Student: The target is a pseudaminic acid biosynthesis N-acetyl transferase from Paenibacillus: MELRSAALNDSIFIFNLRNDLDTRKNSFVTDEIPYEEHKNWFEKSLGIKTRKILIAYENKVLVGVVRLDLKSDNEAVISISIDPSLRQKGYANKILCEIESYTTSWNNEIKVLTALIKPSNIASIKLFSKRGYAVVSENKEEIIMCKELRGKYLD

The starting minibinder is: MSETERVIDEAAERYYGQSPTLVEQMRELARAAVRYEARAARRRGEVLTDEQAIQAAREFLPSTAAPYFGNV

Here is the predicted structure of the unmutated complex.
């Protein structure tokens, strides 16, 4: 499993993943969007210093997209989407393993990764829990799960 | 400051107003983006203008800015 920075040529892959029905069902904004709206957002996002968009791939096959957004000096919000034909094959687990190292190389001040998950997205809740994320807040609309990076600071 | 906060509040409500908790999370991410740009400007010996702060917030909060939480 490898991660690389998204580039302009990745726009269509990310767009198709964003508008996929299962992706939209599990997102907090469920409407389809026009390509032009996506393209404008994506091009601006590549220039936003507090946002990192990554392509996940294995054996030269595009597997999914990961996004990091800084919430504070020490915390980033993570989101992940896997290609619909490749879901439930362990790829998201591999990506979550790689992202911890990537986050440190991108911004070594980040100590916490945070996921915002719909309560109905049981697969993601189980995945993040398995990766050592703990629930820190829960209501009808969202579950917030956090993991402290480099837990070895407490040797 | 207050104009930047007003822009953030208005945009977050416009794009995510169906979820009050999501509105607050998106507001916090937009504030983080503005704070980051302000610190970067200070490292260059500059001061982030109100106009630059408003622009950073506006670029962060389009309708597609919501985190992707796809099925895994």
């Amino acid at each position: 499993m490898e991660l690389r920075s998204a580039a302009l040529n990745d726009s269509i892959f990310i767009f198709n993943l964003r508008n996929d029905l299962d992706t939209r069902k599990n997102s907090f904004v469920t409407d389809e969007i026009p390509y032009e709206e996506h393209k404008n957002w994506f091009e601006k996002s590549l220039g936003i210093k507090t946002r990192k968009i990554l392509i996940a791939y294995e054996n030269k096959v595009l597997v999914g997209v990961v996004r990091l957004d800084l919430k504070s000096d020490n915390e980033a919000v993570i989101s992940i989407s896997i290609d619909p034909s490749l879901r439930q094959k362990g790829y998201a687990n591999k990506i979550l393993c790689e992202i911890e190292s990537y986050t440190t190389s991108w911004n070594n001040e980040i100590k916490v990764l945070t996921a915002l998950i719909k309560p109905s997205n049981i697969a993601s809740i189980k995945l993040f829990s398995k990766r050592g994320y703990a629930v820190v807040s829960e209501n009808k609309e969202e579950i917030i799960m956090c993991k402290e990076l480099r837990g070895k600071y407490l040797d | 400051m207050s104009e930047t906060e007003r822009v953030i509040d208005e945009a977050a409500e416009r794009y995510y107003g169906q979820s009050p908790t999501l509105v607050e999370q998106m507001r916090e991410l937009a504030r983080a983006a503005v704070r980051y740009e302000a610190r970067a400007a200070r490292r260059r010996g500059e001061v982030l203008t109100d106009e630059q702060a408003i622009q950073a917030a506006r670029e962060f909060l389009p309708s597609t800015a919501a985190p992707y939480f796809g099925n895994v």

Where do they meet?

Tutor: The binder's second helix lies across target Lys71, and its third helix reaches target Ile48 and Arg51. The following loop passes target Trp41 and Arg67, leading into a short strand beside target Ile80. However believable they seem, all structures and binding effects here are computed, not measured.

Student: Does aspartate in place of binder Glu59 strengthen binding?

Tutor: Yes, it strengthens predicted binding. Glu59, on the third helix, only grazes target Lys44 and Ile48. The shorter aspartate rests against Lys44 and forms a salt bridge, apparently placing the same charge better. This becomes the working design, the basis for further substitutions and comparisons.

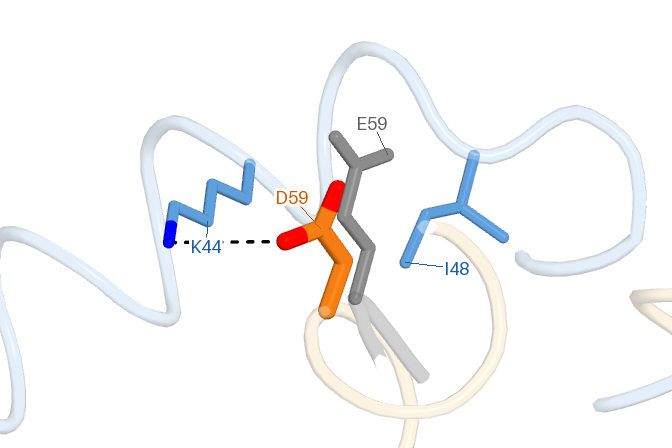
Aspartate (orange) in place of binder Glu59 (gray), with target Lys44 and Ile48 (blue). The close-ups each come from a single predicted structure, whose polar contacts are dashed; the text goes by what most predictions agree on, which may be fewer bonds.

Student: Would aspartate in place of Leu29 and lysine in place of Ala66 hurt the binder's grip?

Tutor: Yes, they would greatly weaken predicted binding, and no reliable pose emerges. Leu29 lies against target Asp69, Lys71 and Val77, while Ala66's backbone hydrogen-bonds to target Arg67. Each substitution could bring like charges together, so either may be responsible. Neither is kept.

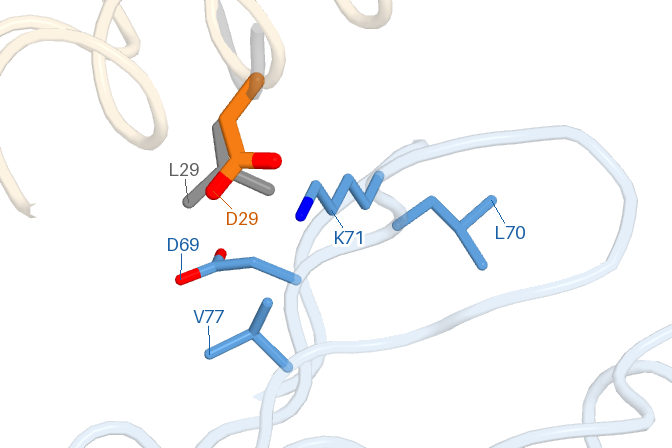
Aspartate in place of binder Leu29, overlaid on the earlier pose near target Asp69, Lys71 and Val77.

Student: Relative to the working design, is the binder tighter or looser with tyrosine in place of Glu28?

Tutor: Much looser, by prediction, so glutamate stays. From the second helix it forms a salt bridge with target Lys71, which a bulky neutral ring cannot reproduce. That is a likely explanation, though the variant's placement is uncertain.

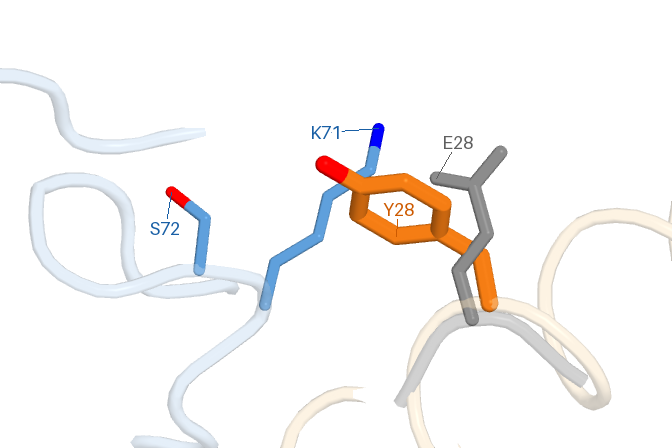
Tyrosine in place of binder Glu28, with target Lys71 and Ser72.

Student: Do serine in place of Thr64, arginine in place of Ala65 and alanine in place of Pro67 strengthen binding?

Tutor: No, computed binding stays about the same, and the binder's loop is left alone. Arg65 gains a salt bridge with target Asp31. However, Ser64 loses threonine's hydrogen bond to target Trp41, and Ala67 loses proline's contact with target Leu116. Gains and losses may cancel.

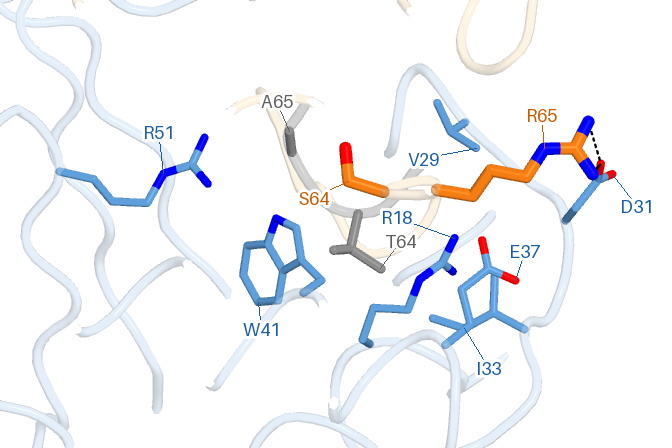
Serine and arginine in place of binder Thr64 and Ala65, with target Arg18, Asp31 and Trp41.

Student: Would histidine in place of Thr21, glutamate in place of Gln25 and isoleucine in place of Phe69 hurt the binder's grip?

Tutor: No, binding is expected to hold steady. His21 preserves the hydrogen bond to target Asn139, Glu25 meets target Lys71 with a salt bridge instead of a hydrogen bond, and Ile69 still touches target Ile80 and Phe128. The replacements seem to do similar jobs, and none is adopted.

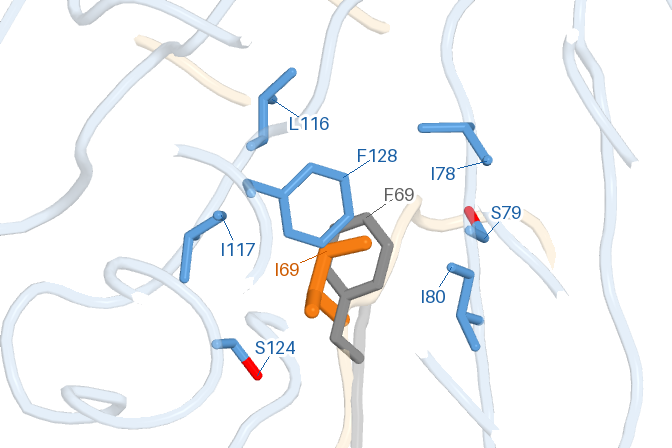
Isoleucine in place of binder Phe69, with target Ile80, Leu116 and Phe128.

Student: Is the binder tighter or looser with arginine in place of Ala33, alanine in place of Arg35 and leucine in place of Tyr36?

Tutor: Far looser in the prediction, so all are dropped. Ala33 and Arg35 only skim the target, whereas Tyr36 leans on target Lys49 and Thr50. Losing that ring, or adding arginine near a basic patch, could hurt, but there is no dependable pose to examine.

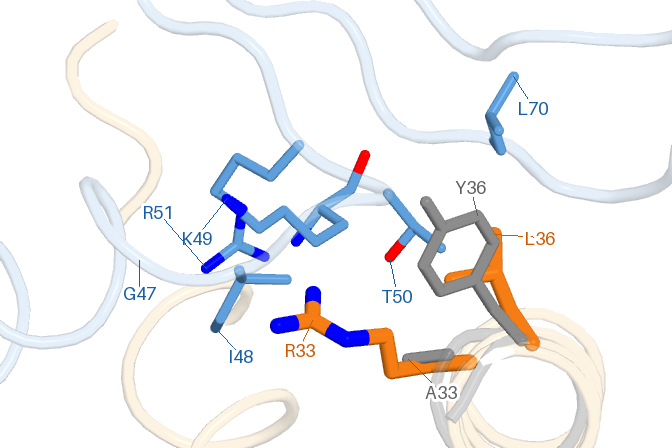
Leucine and arginine in place of binder Tyr36 and Ala33, overlaid on the earlier pose near target Lys49, Thr50 and Arg51.

Student: Do glutamine in place of Glu28, glycine in place of Asp59 and threonine in place of Ala66 strengthen binding?

Tutor: No, predicted binding gets weaker, and the working design stands. The variant removes the binder's acids that pair with target Lys71 and Lys44, and glycine may also loosen the third helix. Its pose is unresolved, and the effects cannot be separated.

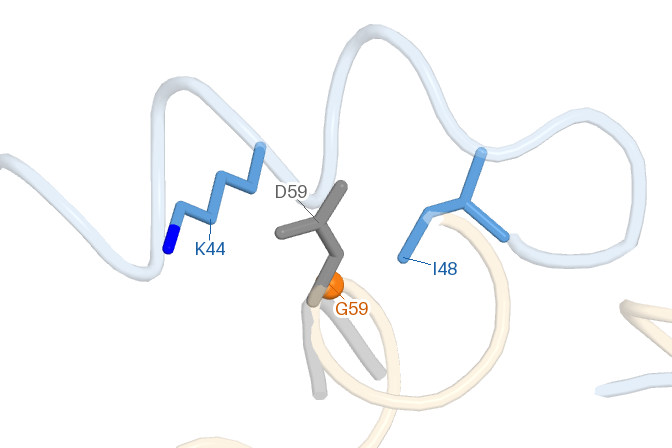
Glycine in place of binder Asp59, with target Lys44 and Ile48.

Student: Would glutamine in place of Glu28 and leucine in place of Ala33 hurt the binder's grip?

Tutor: Yes, they would weaken modelled binding, so neither stays. Leu33 adds packing against target Ile48 and Thr50, but Gln28 reduces the salt bridge with target Lys71 to a hydrogen bond. Binder Thr64 also loses its bond to target Trp41. The result fits a preference for negative charge at position 28.

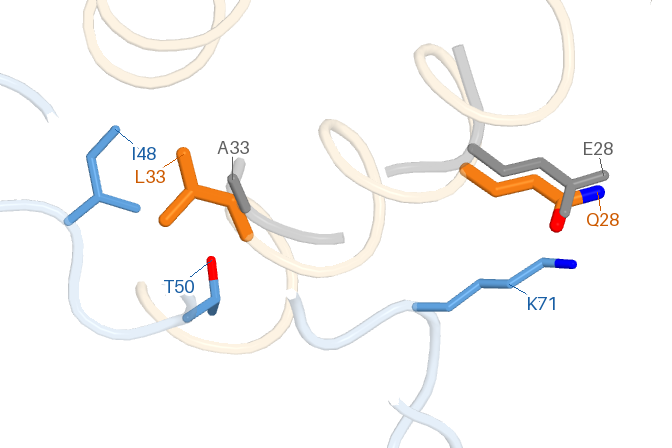
Glutamine and leucine in place of binder Glu28 and Ala33, with target Ile48, Thr50 and Lys71.

Student: Is the binder tighter or looser with arginine in place of Glu24 and aspartate in place of Pro67?

Tutor: Much tighter, as computed. Glu24 has no consistent partner, whereas arginine reaches from the second helix to form a salt bridge with target Glu142. In the loop, Asp67 exchanges proline's contact with target Leu116 for a hydrogen bond to the backbone of target Phe28. Either polar pairing could explain the gain, and both substitutions enter the working design.

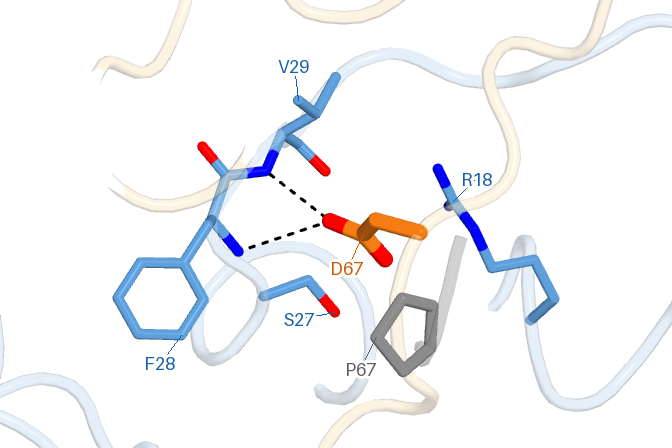
Aspartate in place of binder Pro67, with the old binder overlaid on the new pose near target Arg18 and Phe28.

Student: Do proline in place of Ser63, glutamate in place of Tyr68 and alanine in place of Gly70 strengthen binding?

Tutor: No, binding is predicted to weaken, and they are set aside. Position 63 has no stable contact either way. Glu68 gains a salt bridge with target Arg67, and Ala70 a backbone hydrogen bond to target Asn121, while binder Arg39 loses its bridge to target Glu109. These contacts do not readily explain the decline.

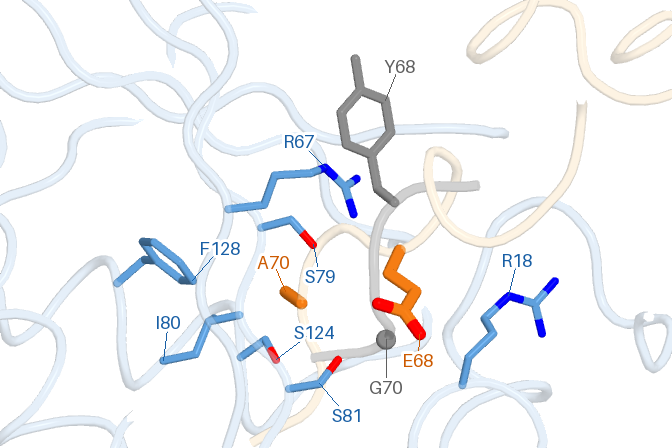
Glutamate and alanine in place of binder Tyr68 and Gly70, with target Arg67, Ser79 and Ile80.

Student: Would leucine in place of Thr21, asparagine in place of Ala32 and glutamate in place of Tyr68 hurt the binder's grip?

Tutor: Yes, weaker binding is expected, so none is retained. Leu21 keeps threonine's partners, and Asn32 adds a hydrogen bond to the backbone of target Leu70. Glu68, however, merely brushes target Ser79, where tyrosine sits snugly. Both variants lacking this ring fare worse, which hints at its value without isolating it.

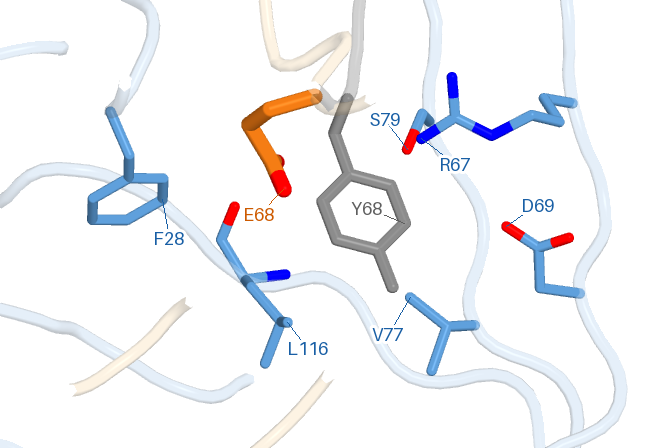
Glutamate in place of binder Tyr68, with target Arg67, Asp69 and Ser79.

Student: Is the binder tighter or looser with threonine in place of Ser19 and proline in place of Phe60?

Tutor: Far looser by prediction, with no trustworthy pose, so both are discarded. Ser19 touches target Phe28, and Phe60 lies against target Ile48 and Arg51. Proline removes that aromatic surface and may distort the third helix, although threonine could contribute too.

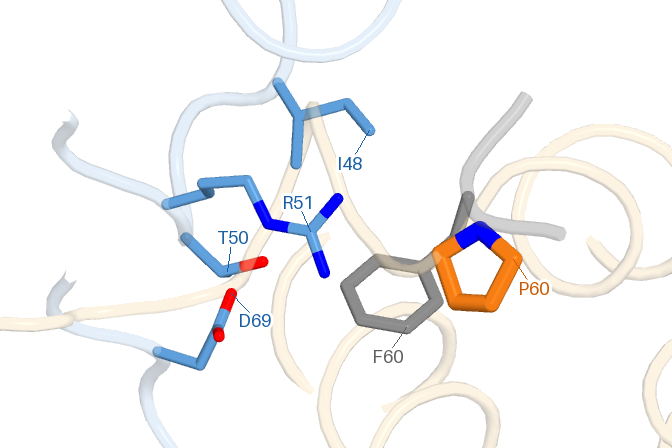
Proline in place of binder Phe60, overlaid on the earlier pose near target Ile48 and Arg51.

Student: Does valine in place of Ala66 strengthen binding?

Tutor: No, modelled binding stays about the same. This loop alanine already touches target Trp41, and valine reaches target Ile33 as well. There seems to be room for the extra bulk but little reward, so alanine remains.

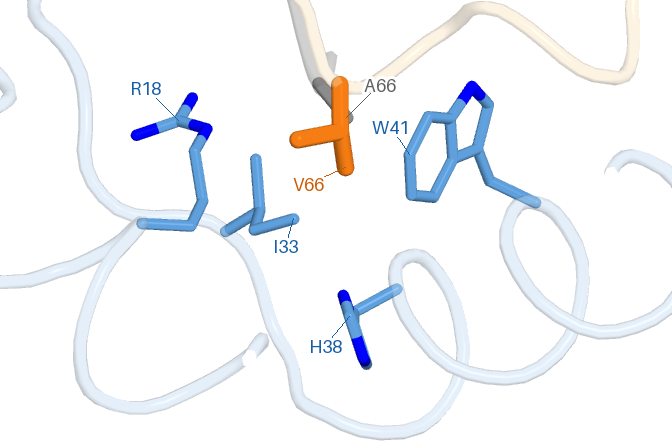
Valine in place of binder Ala66, with target Ile33 and Trp41.

Student: Would tyrosine in place of Gln25, alanine in place of binder Glu37 and valine in place of Phe69 hurt the grip?

Tutor: No, they are predicted to improve it, and all join the working design. Gln25 touches target Leu116, while tyrosine also covers target Lys71, Val77 and Ile144, a largely nonpolar patch. Val69 forms backbone hydrogen bonds to target Asn121 and Ser124, whereas Phe69 by now makes only glancing contacts. Ala37 has no steady partner. The pose also shifts, further blurring the credit.

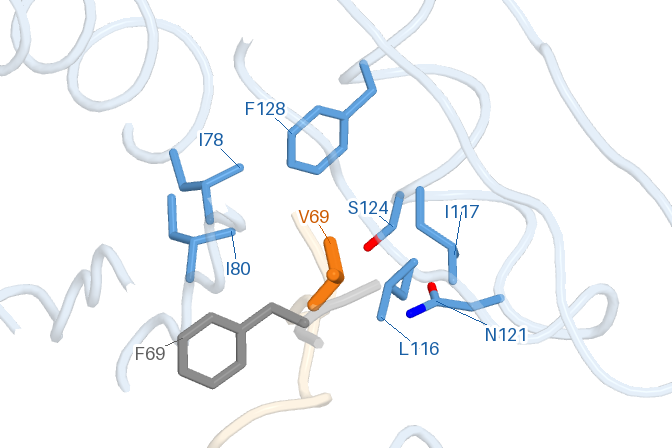
Valine in place of binder Phe69, with the old binder overlaid on the new pose near target Asn121, Ser124 and Phe128.

Student: Is the binder tighter or looser with isoleucine in place of Leu22, glutamine in place of Tyr25 and alanine in place of Asn71?

Tutor: Much looser, as modelled, so the working design is unchanged. The variant gives up tyrosine's broad packing and the Asn71 amide that hydrogen-bonds to target Asn26. It also reshapes the side chain against target Phe28. Without a reliable pose, each remains a suspect.

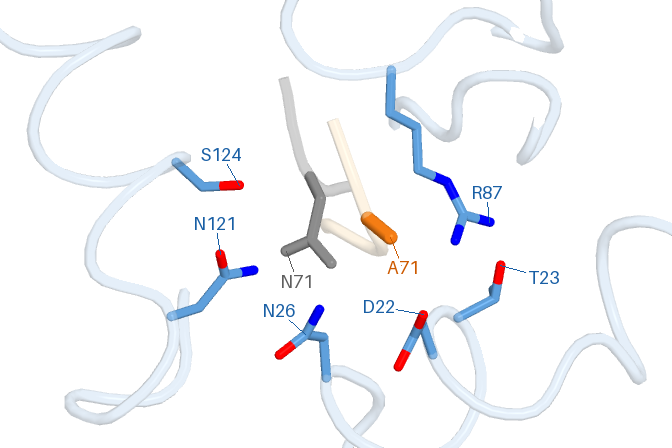
Alanine in place of binder Asn71, with target Thr23, Asn26 and Arg87.

Student: Do isoleucine in place of Tyr25, lysine in place of Arg35 and glutamate in place of Ala37 strengthen binding?

Tutor: Yes, they strengthen predicted binding and are carried forward. Ile25 retains contact with target Lys71 and Leu116, though it covers less than tyrosine, and binder Lys35 and Glu37 hardly engage. The gain may come from a shift in pose, which restores binder Arg24's salt bridge with target Glu142 and brings binder Thr21 and Leu22 against target Phe28 and Val29.

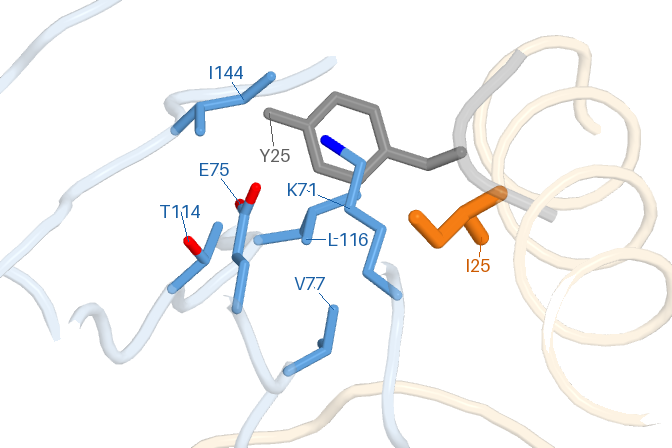
Isoleucine in place of binder Tyr25, with target Lys71, Val77, Leu116 and Ile144.

Student: Would phenylalanine in place of Val69 hurt the binder's grip?

Tutor: No, predicted binding should hold steady. Valine touches target Ser27, and its backbone hydrogen-bonds to target Ser79 and Ile80. Phenylalanine instead lies against target Phe28, Ser79 and Leu116. Packing seems to compensate for the lost bonds, and valine stays.

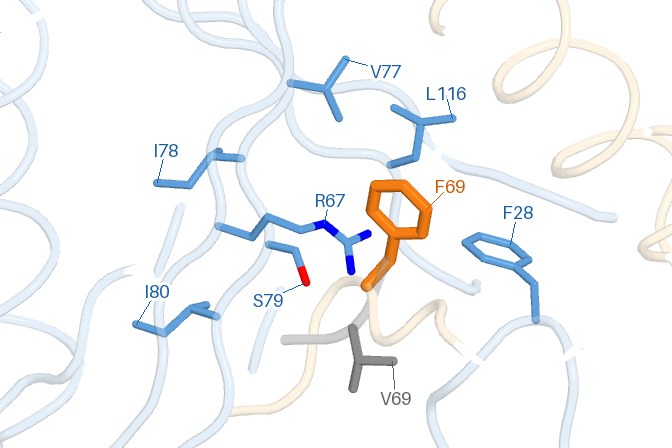
Phenylalanine in place of binder Val69, with target Phe28, Ser79, Ile80 and Leu116.

Student: Which design is best overall?

Tutor: The one with Arg24, Ile25, Lys35, Asp59, Asp67 and Val69. It has a confidently modelled interface and is predicted to bind far better than the start: MSETERVIDEAAERYYGQSPTLVRIMRELARAAVKYEARAARRRGEVLTDEQAIQAARDFLPSTAADYVGNV

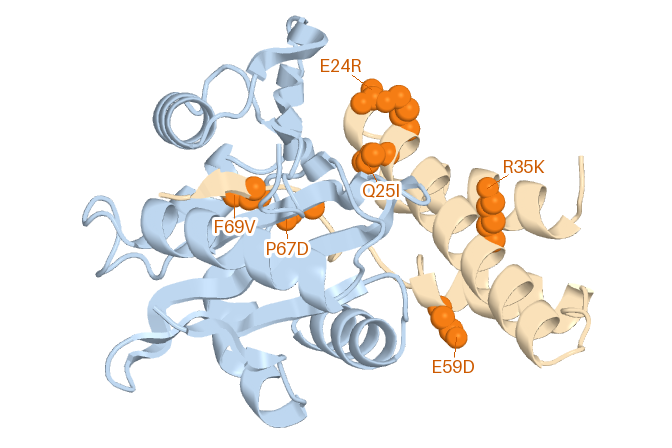
The final complex, with the target pale blue, the binder pale orange and side chains differing from the start as orange spheres.

Student: What does this target want from a binder?

Tutor: The predictions favor complementary charges across the site. In the best design, binder Glu28 pairs with target Lys71, Asp59 with target Lys44, Asp67 with target Arg18, and Arg24 with target Glu142.

They also favor nonpolar or aromatic packing: Ile25 and Leu29 along target Lys71, Tyr36 and Phe60 over the target's stretch from Ile48 to Arg51, and Tyr68 against target Val77 and Ser79. The binder's strand supplies backbone hydrogen bonds, and its Asn71 bonds to target Thr23 and Asn26. Binder position 66 accepts alanine or valine, and position 69 takes several hydrophobic side chains.

The predictions argue against removing the binder's charge at 28, placing acids at 29 or 68, putting glycine at 59 or proline at 60, and trimming Tyr36 or Asn71. Most of those warnings come from combined substitutions, so the firmest is to keep Glu28.